# A nanobody against the Tsr0427 protein

The target was the Tsr0427 protein from Cyanophyceae: MISKCFDDGPANVILDLSKIEFIDSSGLGILVQLAKKAQERQGQLQIVTNPRVTQTVKLVRLENFLSLQPDLATAIAKISGESPSQ

The starting nanobody, numbered sequentially along its chain, was: QVKLQESGGGLVQPGESLTLSCAVSVRDLIHYVVGWYRQAPGKQREMVASIFGVEAENYLDSVKGRFTVSRDNTKNTVKLQMNSLKPEDTAIYYCNAAKLTFDGPDKYWGQGTQVTVSS

Modelled complex:
Amino acid sequence: MISKCFDDGPANVILDLSKIEFIDSSGLGILVQLAKKAQERQGQLQIVTNPRVTQTVKLVRLENFLSLQPDLATAIAKISGESPSQ
Amino acid sequence: QVKLQESGGGLVQPGESLTLSCAVSVRDLIHYVVGWYRQAPGKQREMVASIFGVEAENYLDSVKGRFTVSRDNTKNTVKLQMNSLKPEDTAIYYCNAAKLTFDGPDKYWGQGTQVTVSS
């Protein structure tokens, strides 16, 4: 799609994983890598998850590496609120 | 079975440096969250530093700028460089490795290595 060609601002990505039943460390590693790539382009990776997956991530102490949100509206708000003048 | 072996502890003077090493008996270390924890007598164990994936790192606020965690995937080791050591850093330091699997998290602890910073 051509949105990146018309967007001079940071590249922001929302990834909706709200229906995922399980994610392992390999999958979480890919998400961390994507989050770092977004940050290098002055953007954000916001991940919509569910309570079960969020709790599992916290059990292995990965919550500090990822931005997890409970729903799409919250994820959109984070992008809107975190990029006003950067 | 995953085994962790810490080394590098010892007795040092304030302001000196130590490097702790944790050897982890796995082939896929990049998939583990490896953390350094410490516990002083009478205190709760606290996470000092952790590393995951492509060098995503976290630090306890009181050690930021003084401690650096790093990982060598070819040697399956994680190191903690501790600079500008203070007496309050005195503790047993533990290596922890955790991997999320479909059966739940696999967590492993080392036996610990003593770090003593004399006053």
């Amino acid at each position: 799609m051509i949105s990146k060609c018309f967007d001079d601002g940071p590249a922001n990505v929302i990834l909706d994983l709200s229906k995922i039943e399980f994610i392992d460390s390999s999958g979480l590693g890919i998400l961390v890598q994507l989050a770092k790539k977004a940050q290098e382009r002055q953007g954000q990776l916001q991940i919509v998850t569910n309570p079960r997956v969020t709790q599992t991530v916290k059990l292995v102490r990965l919550e500090n590496f990822l931005s997890l949100q409970p729903d799409l509206a919250t994820a959109i708000a984070k992008i809107s609120g975190e990029s006003p003048s950067q | 079975q995953v085994k962790l072996q810490e080394s590098g502890g010892g007795l040092v003077q304030p302001g000196e440096s130590l490097t702790l090493s944790c050897a982890v008996s796995v082939r896929d270390l990049i998939h583990y969250v490896v953390g350094w924890y410490r516990q002083a007598p009478g205190k709760q164990r606290e996470m000092v530093a952790s590393i995951f994936g492509v060098e995503a790192e976290n630090y306890l606020d009181s050690v930021k700028g003084r401690f650096t965690v790093s990982r060598d995937n070819t040697k399956n080791t994680v190191k903690l460089q501790m600079n500008s050591l203070k007496p309050e850093d005195t503790a047993i330091y533990y290596c922890n490795a955790a991997k999320l699997t479909f059966d739940g998290p696999d967590k492993y602890w080392g036996q610990g290595t003593q770090v003593t910073v004399s006053s």

All structures and binding outcomes here were predicted by computer, not measured.

## The CDR3 loop

The L100Y/T101Y substitutions were predicted to reduce affinity relative to the starting design. The binder's Leu100 had packed against target Asp24, Ser25, Thr56 and Val60, with backbone hydrogen bonds to Ser25, while Thr101 only grazed Phe22. The tyrosines may have been too bulky, but the variant had no reliable pose to show this.

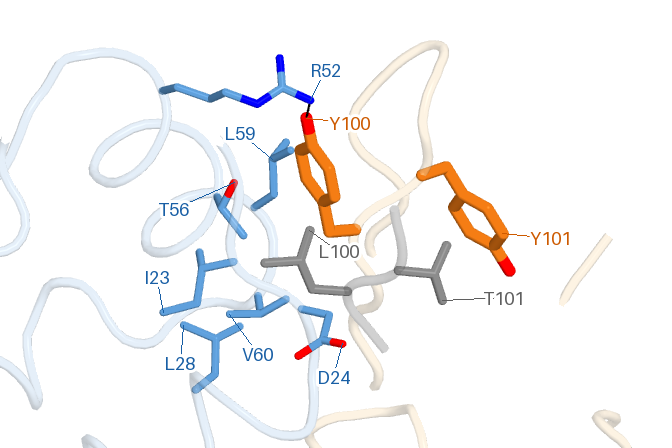
L100Y/T101Y near target Asp24, Thr56 and Val60, with old side chains gray, new ones orange and target residues blue. Each close-up shows one of several predicted models, with close polar atoms joined by dashes; some don't hold up in repeat predictions, and the text doesn't count them.

Given A98G/F102W instead, the binder was also expected to bind worse. In CDR3, Ala98 had brushed target Val60 and Phe102 had rested on target Phe22. Again no trustworthy pose emerged, so neither substitution could be singled out.

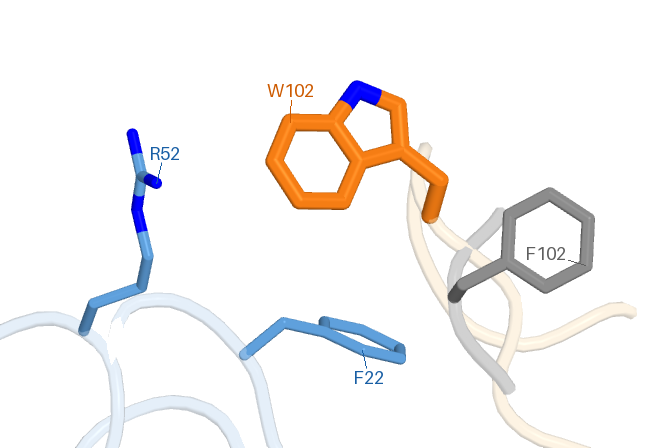
F102W beside target Phe22 and Arg52.

## CDR2 and its neighbours

The N58V/K107E variant was a keeper, predicted to bind far better, and became the working design. In CDR2, Asn58 had lain against target Asn64 and Phe65; valine met Val32, Leu62 and Phe65, a hydrophobic patch well suited to it. In CDR3, Lys107 had hydrogen-bonded to the backbone of target Leu59, whereas glutamate formed a salt bridge with Arg61. The pose shifted too, moving binder Val33 from Leu62 onto Ser25 and Val60, and bringing framework Tyr37 against Arg61. Both substitutions plausibly contributed.

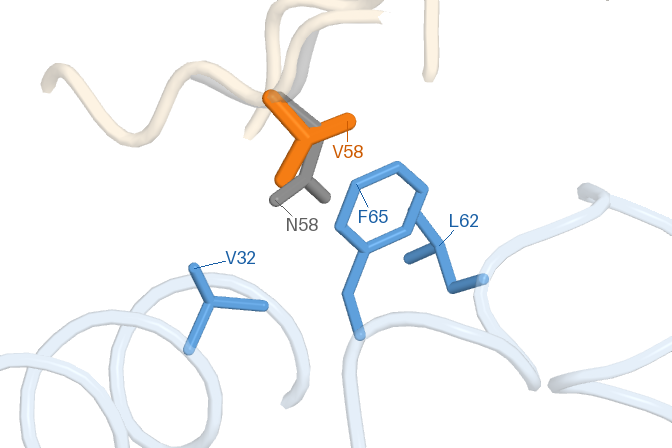
N58V near target Val32, Leu62 and Phe65, with the old binder laid onto the new pose.

Introduced into this binder, F52Y was a further predicted improvement and was carried forward. Phe52 in CDR2 had packed against target Leu28, Gly29, Val32 and Leu62. Tyrosine traded Gly29 for Val60 and hydrogen-bonded to the Val60 backbone, probably helping by adding a polar anchor to a hydrophobic fit. Binder Gly53 also gained a backbone hydrogen bond to target Ser25, while His31 lost its own.

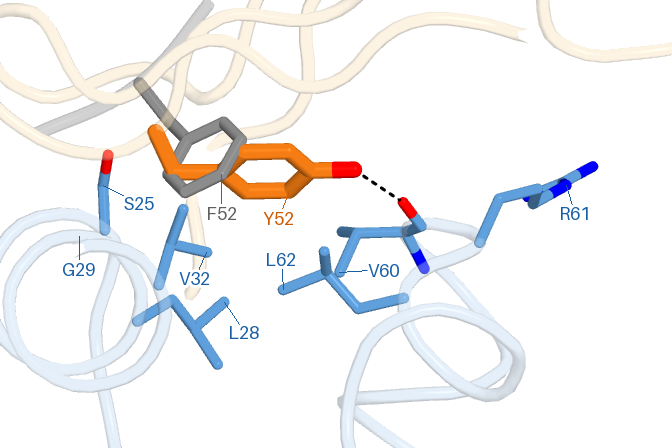
F52Y among target Leu28, Val32, Val60 and Leu62.

The E57T variant was modelled to bind about as well as the working design and was not kept. Either residue hydrogen-bonded to target Lys36 through its backbone, which probably explained why the side chain mattered little.

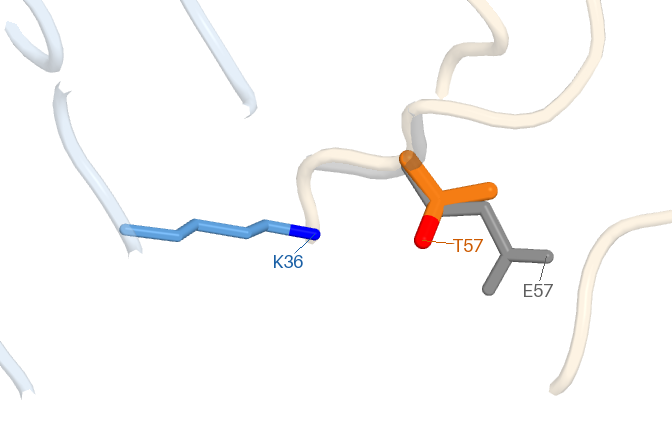
E57T beside target Lys36.

According to the model, V58A likely diminished binding greatly. Valine had packed against target Val32 and Phe65, but alanine lost Val32 and sat against Asn64 and Phe65. The pose shifted, and binder Tyr37 left Arg61. A lone methyl group was apparently too small to hold this patch.

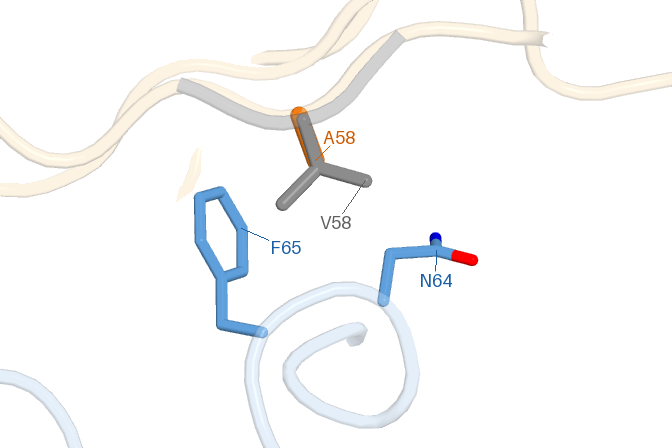
V58A near target Asn64 and Phe65, with the old binder laid onto the new pose.

The Y52W/E107D substitutions were predicted to reduce affinity sharply. Tryptophan could have overfilled the site of binder Tyr52, and the shorter aspartate could have fallen short of target Arg61. With no dependable pose, both ideas remained conjecture.

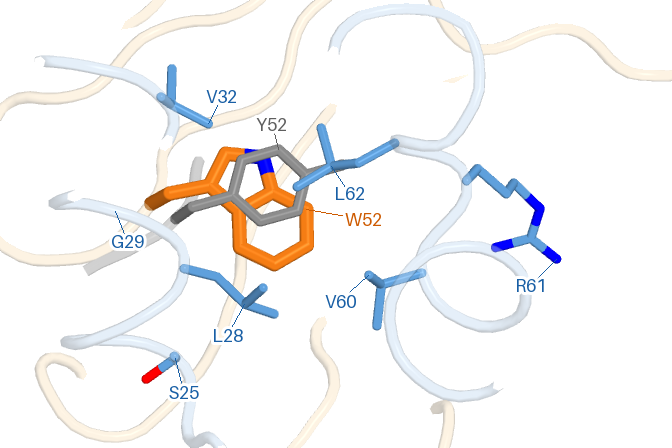
Y52W among target Leu28, Val32, Val60 and Leu62.

With E55S/F102G, the binder was expected to bind no differently, and the working design stood. Serine, like Glu55 in CDR2, only skimmed target Gln33. Glycine gave up Phe102's packing on target Phe22 and its backbone hydrogen bond to target Arg52, suggesting that these contacts were dispensable.

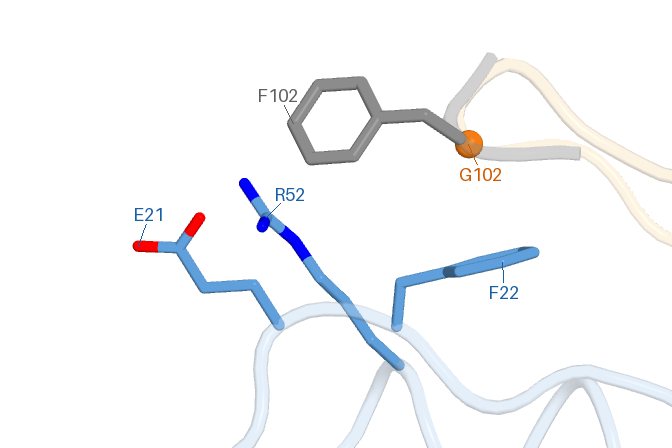
F102G near target Glu21, Phe22 and Arg52.

The A56T variant was one to drop, with weaker predicted binding. Threonine kept alanine's packing against target Gly29, Val32 and Gln33 and even hydrogen-bonded to Gln33, but binder Tyr52 lost touch with Val32. Perhaps the branched side chain held CDR2 slightly off the helix, costing more than the new bond repaid.

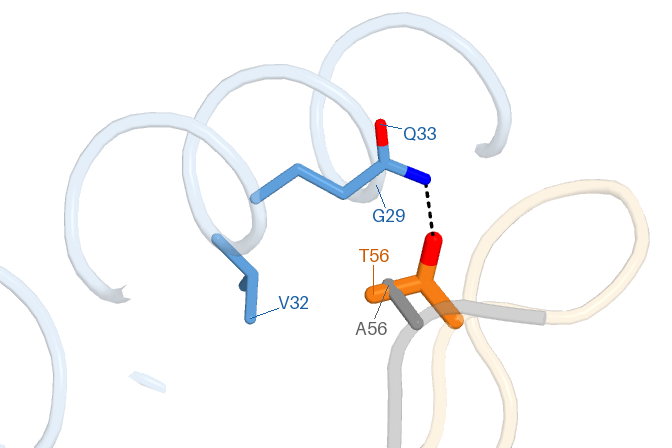
A56T against target Gly29, Val32 and Gln33.

## Around the target's Ser25 and Val60

Introduced together, G53H/T101V were a large setback for predicted binding. The binder's Gly53 had hydrogen-bonded through its backbone to target Ser25; histidine lost that bonding and leaned on Ser26. Valine at 101, like threonine, hardly reached Phe22, so suspicion fell on position 53. A new salt bridge from binder Glu57 to Lys36 did not compensate.

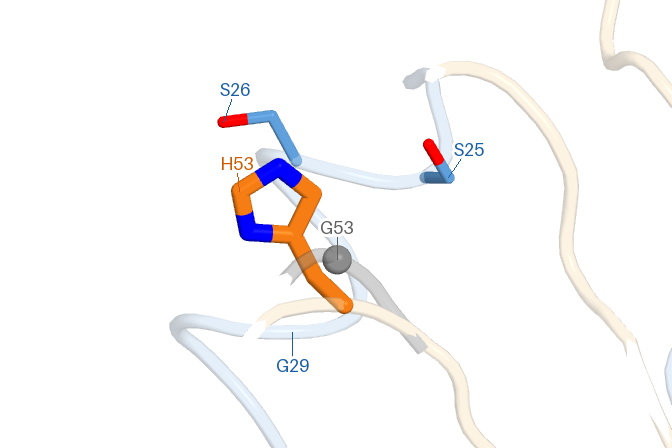
G53H near target Ser25, Ser26 and Gly29.

The G53R variant was computed to bind far worse, showing that changing this position alone could do the damage. Arginine also forfeited the bonds to target Ser25 and made only glancing contact with Ser26, Gly29 and Ile30. Its bulk probably kept the loop's backbone from closing in.

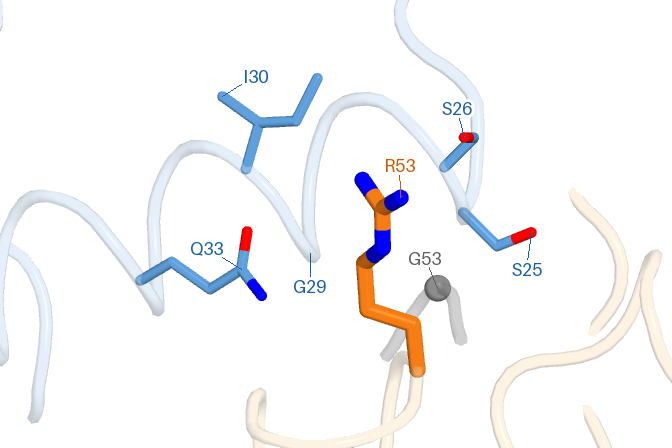
G53R near target Ser25, Ser26, Gly29 and Ile30.

From what the model said, Y52H likely weakened binding severely. Histidine retained tyrosine's packing partners, target Leu28, Val32, Val60 and Leu62, but lost the hydrogen bond to the Val60 backbone. Phenylalanine had lacked that bond at a smaller cost, so histidine's smaller, more polar ring probably also suited this greasy site poorly.

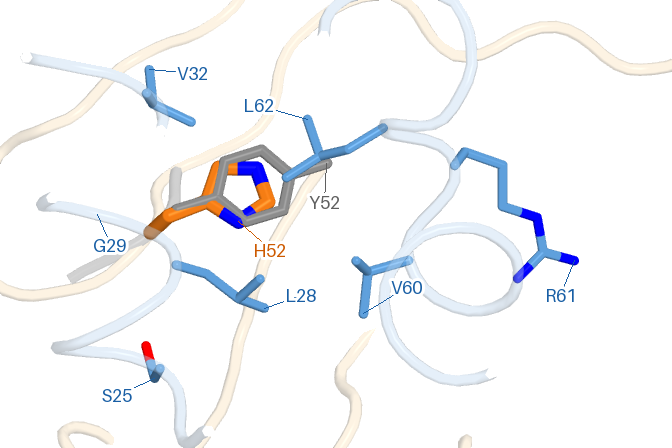
Y52H among target Leu28, Val32, Val60 and Leu62.

The G53V substitution was predicted to lower affinity steeply. Valine lost glycine's bonds to target Ser25 and found no lasting contact of its own, while neighbouring Tyr52 lost its bond to Val60. Aromatic, charged and aliphatic replacements had now fared alike, suggesting that the loop needed glycine's tiny size or backbone freedom.

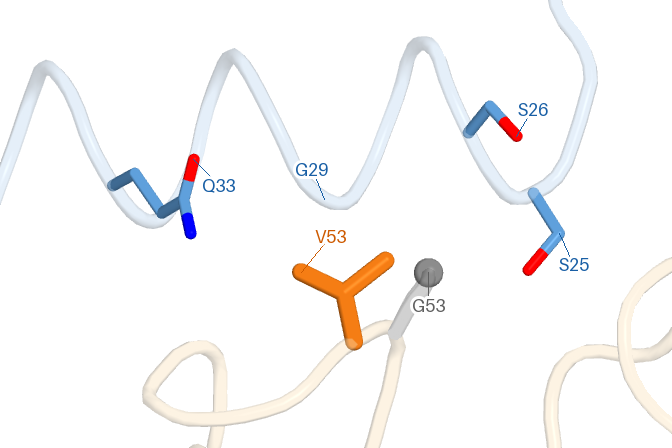
G53V near target Ser25, Ser26 and Gly29.

Given A98I, the binder was expected to bind better, and this became the working design. Ala98 in CDR3 had no persistent target contact by then, whereas isoleucine reached target Val60. That hydrophobic packing apparently outweighed the loss of contact between binder Ala56 and Gln33, and between binder Leu100 and Leu28.

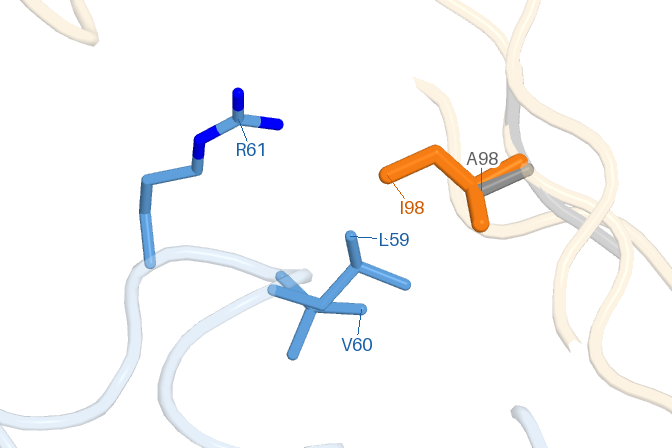
A98I near target Leu59, Val60 and Arg61.

The Y52F/F102R variant was set aside, as it was predicted to bind worse. Arginine packed on target Phe22 as Phe102 had, but Phe52 lost tyrosine's bond to the Val60 backbone and its contact with Val32. The earlier gain from F52Y made the missing hydroxyl the likelier cause.

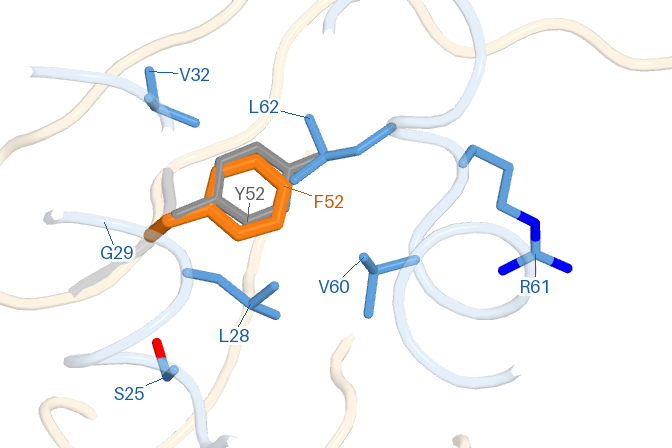
Y52F among target Leu28, Val32, Val60 and Leu62.

Introduced into the same working design, Y52F/V58I was likewise a modelled setback. Phe52 shed the same contacts, while isoleucine at 58 added target Leu62 to Val32 and Phe65. The extra packing apparently could not replace the hydroxyl, though isoleucine's own effect was not isolated.

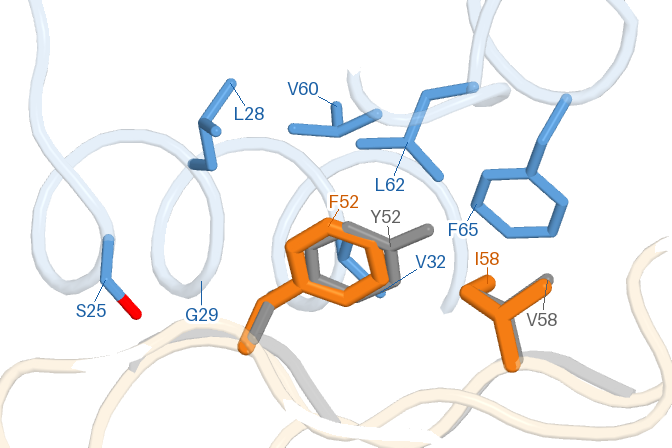
Y52F/V58I near target Val32, Val60, Leu62 and Phe65.

The Y52Q/G53V variant was predicted to bind far worse and yielded no credible pose. It removed both the ring that had sat against target Leu28, Val32, Val60 and Leu62 and the glycine bonded to Ser25. G53V alone had been very costly, so glutamine's share was unclear.

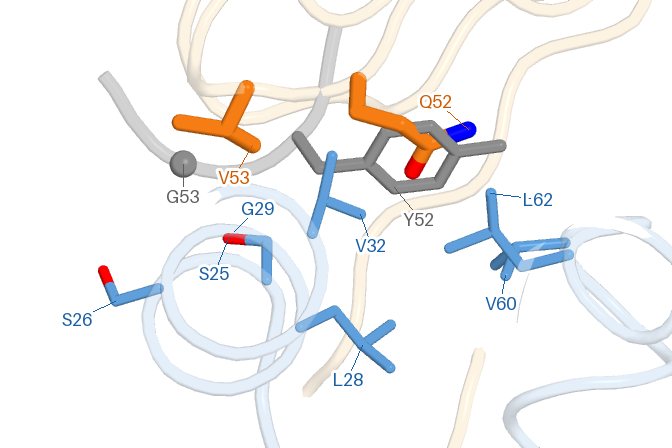
Y52Q/G53V near target Ser25, Leu28, Val32 and Leu62.

## The rim at CDR1 and CDR3

According to the model, I30S/P105N likely had little effect on binding, and the pair was not adopted. Ile30 in CDR1 had only brushed target Ser25, and serine made no stable contact. Asparagine in CDR3 packed against target Leu59 as Pro105 had, so little seemed to be lost.

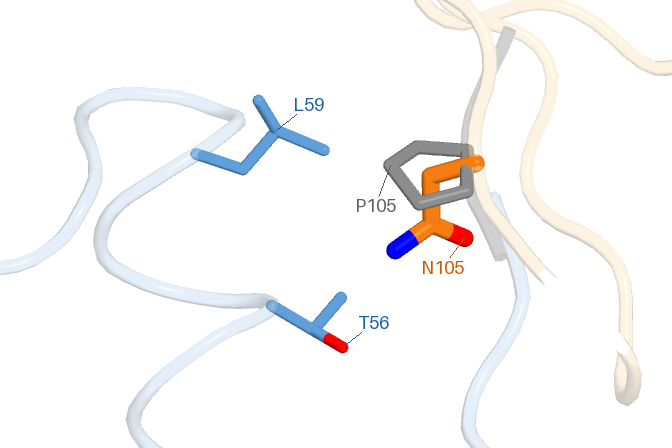
P105N near target Thr56 and Leu59.

## What the target wants

The best design carried F52Y/N58V/A98I/K107E, had a confidently modelled interface and was predicted to bind far better than the starting nanobody.

Its sequence was: QVKLQESGGGLVQPGESLTLSCAVSVRDLIHYVVGWYRQAPGKQREMVASIYGVEAEVYLDSVKGRFTVSRDNTKNTVKLQMNSLKPEDTAIYYCNAIKLTFDGPDEYWGQGTQVTVSS

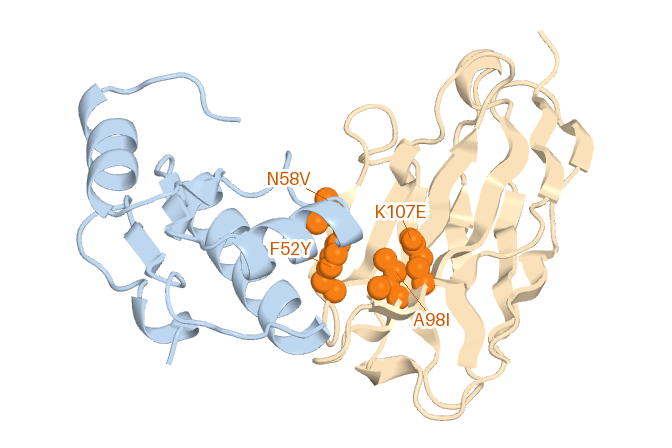
The whole final complex, with the target pale blue, the binder pale orange and side chains that differ from the start as orange spheres.

The predictions favored a binder that covered the target's hydrophobic surface at Leu28, Val32, Val60, Leu62 and Phe65, with well-placed polar anchors. CDR2 did best with tyrosine at 52 to pack there and bond to the Val60 backbone, glycine at 53 to approach Ser25, a small alanine at 56, and valine at 58 against Val32 and Phe65. In CDR3, they favored isoleucine at 98 on Val60 and, though it was never tested alone, glutamate at 107 opposite Arg61. Binder Leu100, packed against Phe22, Asp24, Thr56 and Val60, seemed worth keeping.

Binder positions 30, 55, 57, 102 and 105 appeared to tolerate some change. The predictions argued against replacing Gly53, exchanging Tyr52 for phenylalanine or histidine, enlarging Ala56 to threonine or trimming Val58 to alanine. Bigger aromatic rings at 52 and 100–102 also fared poorly, though only in paired substitutions.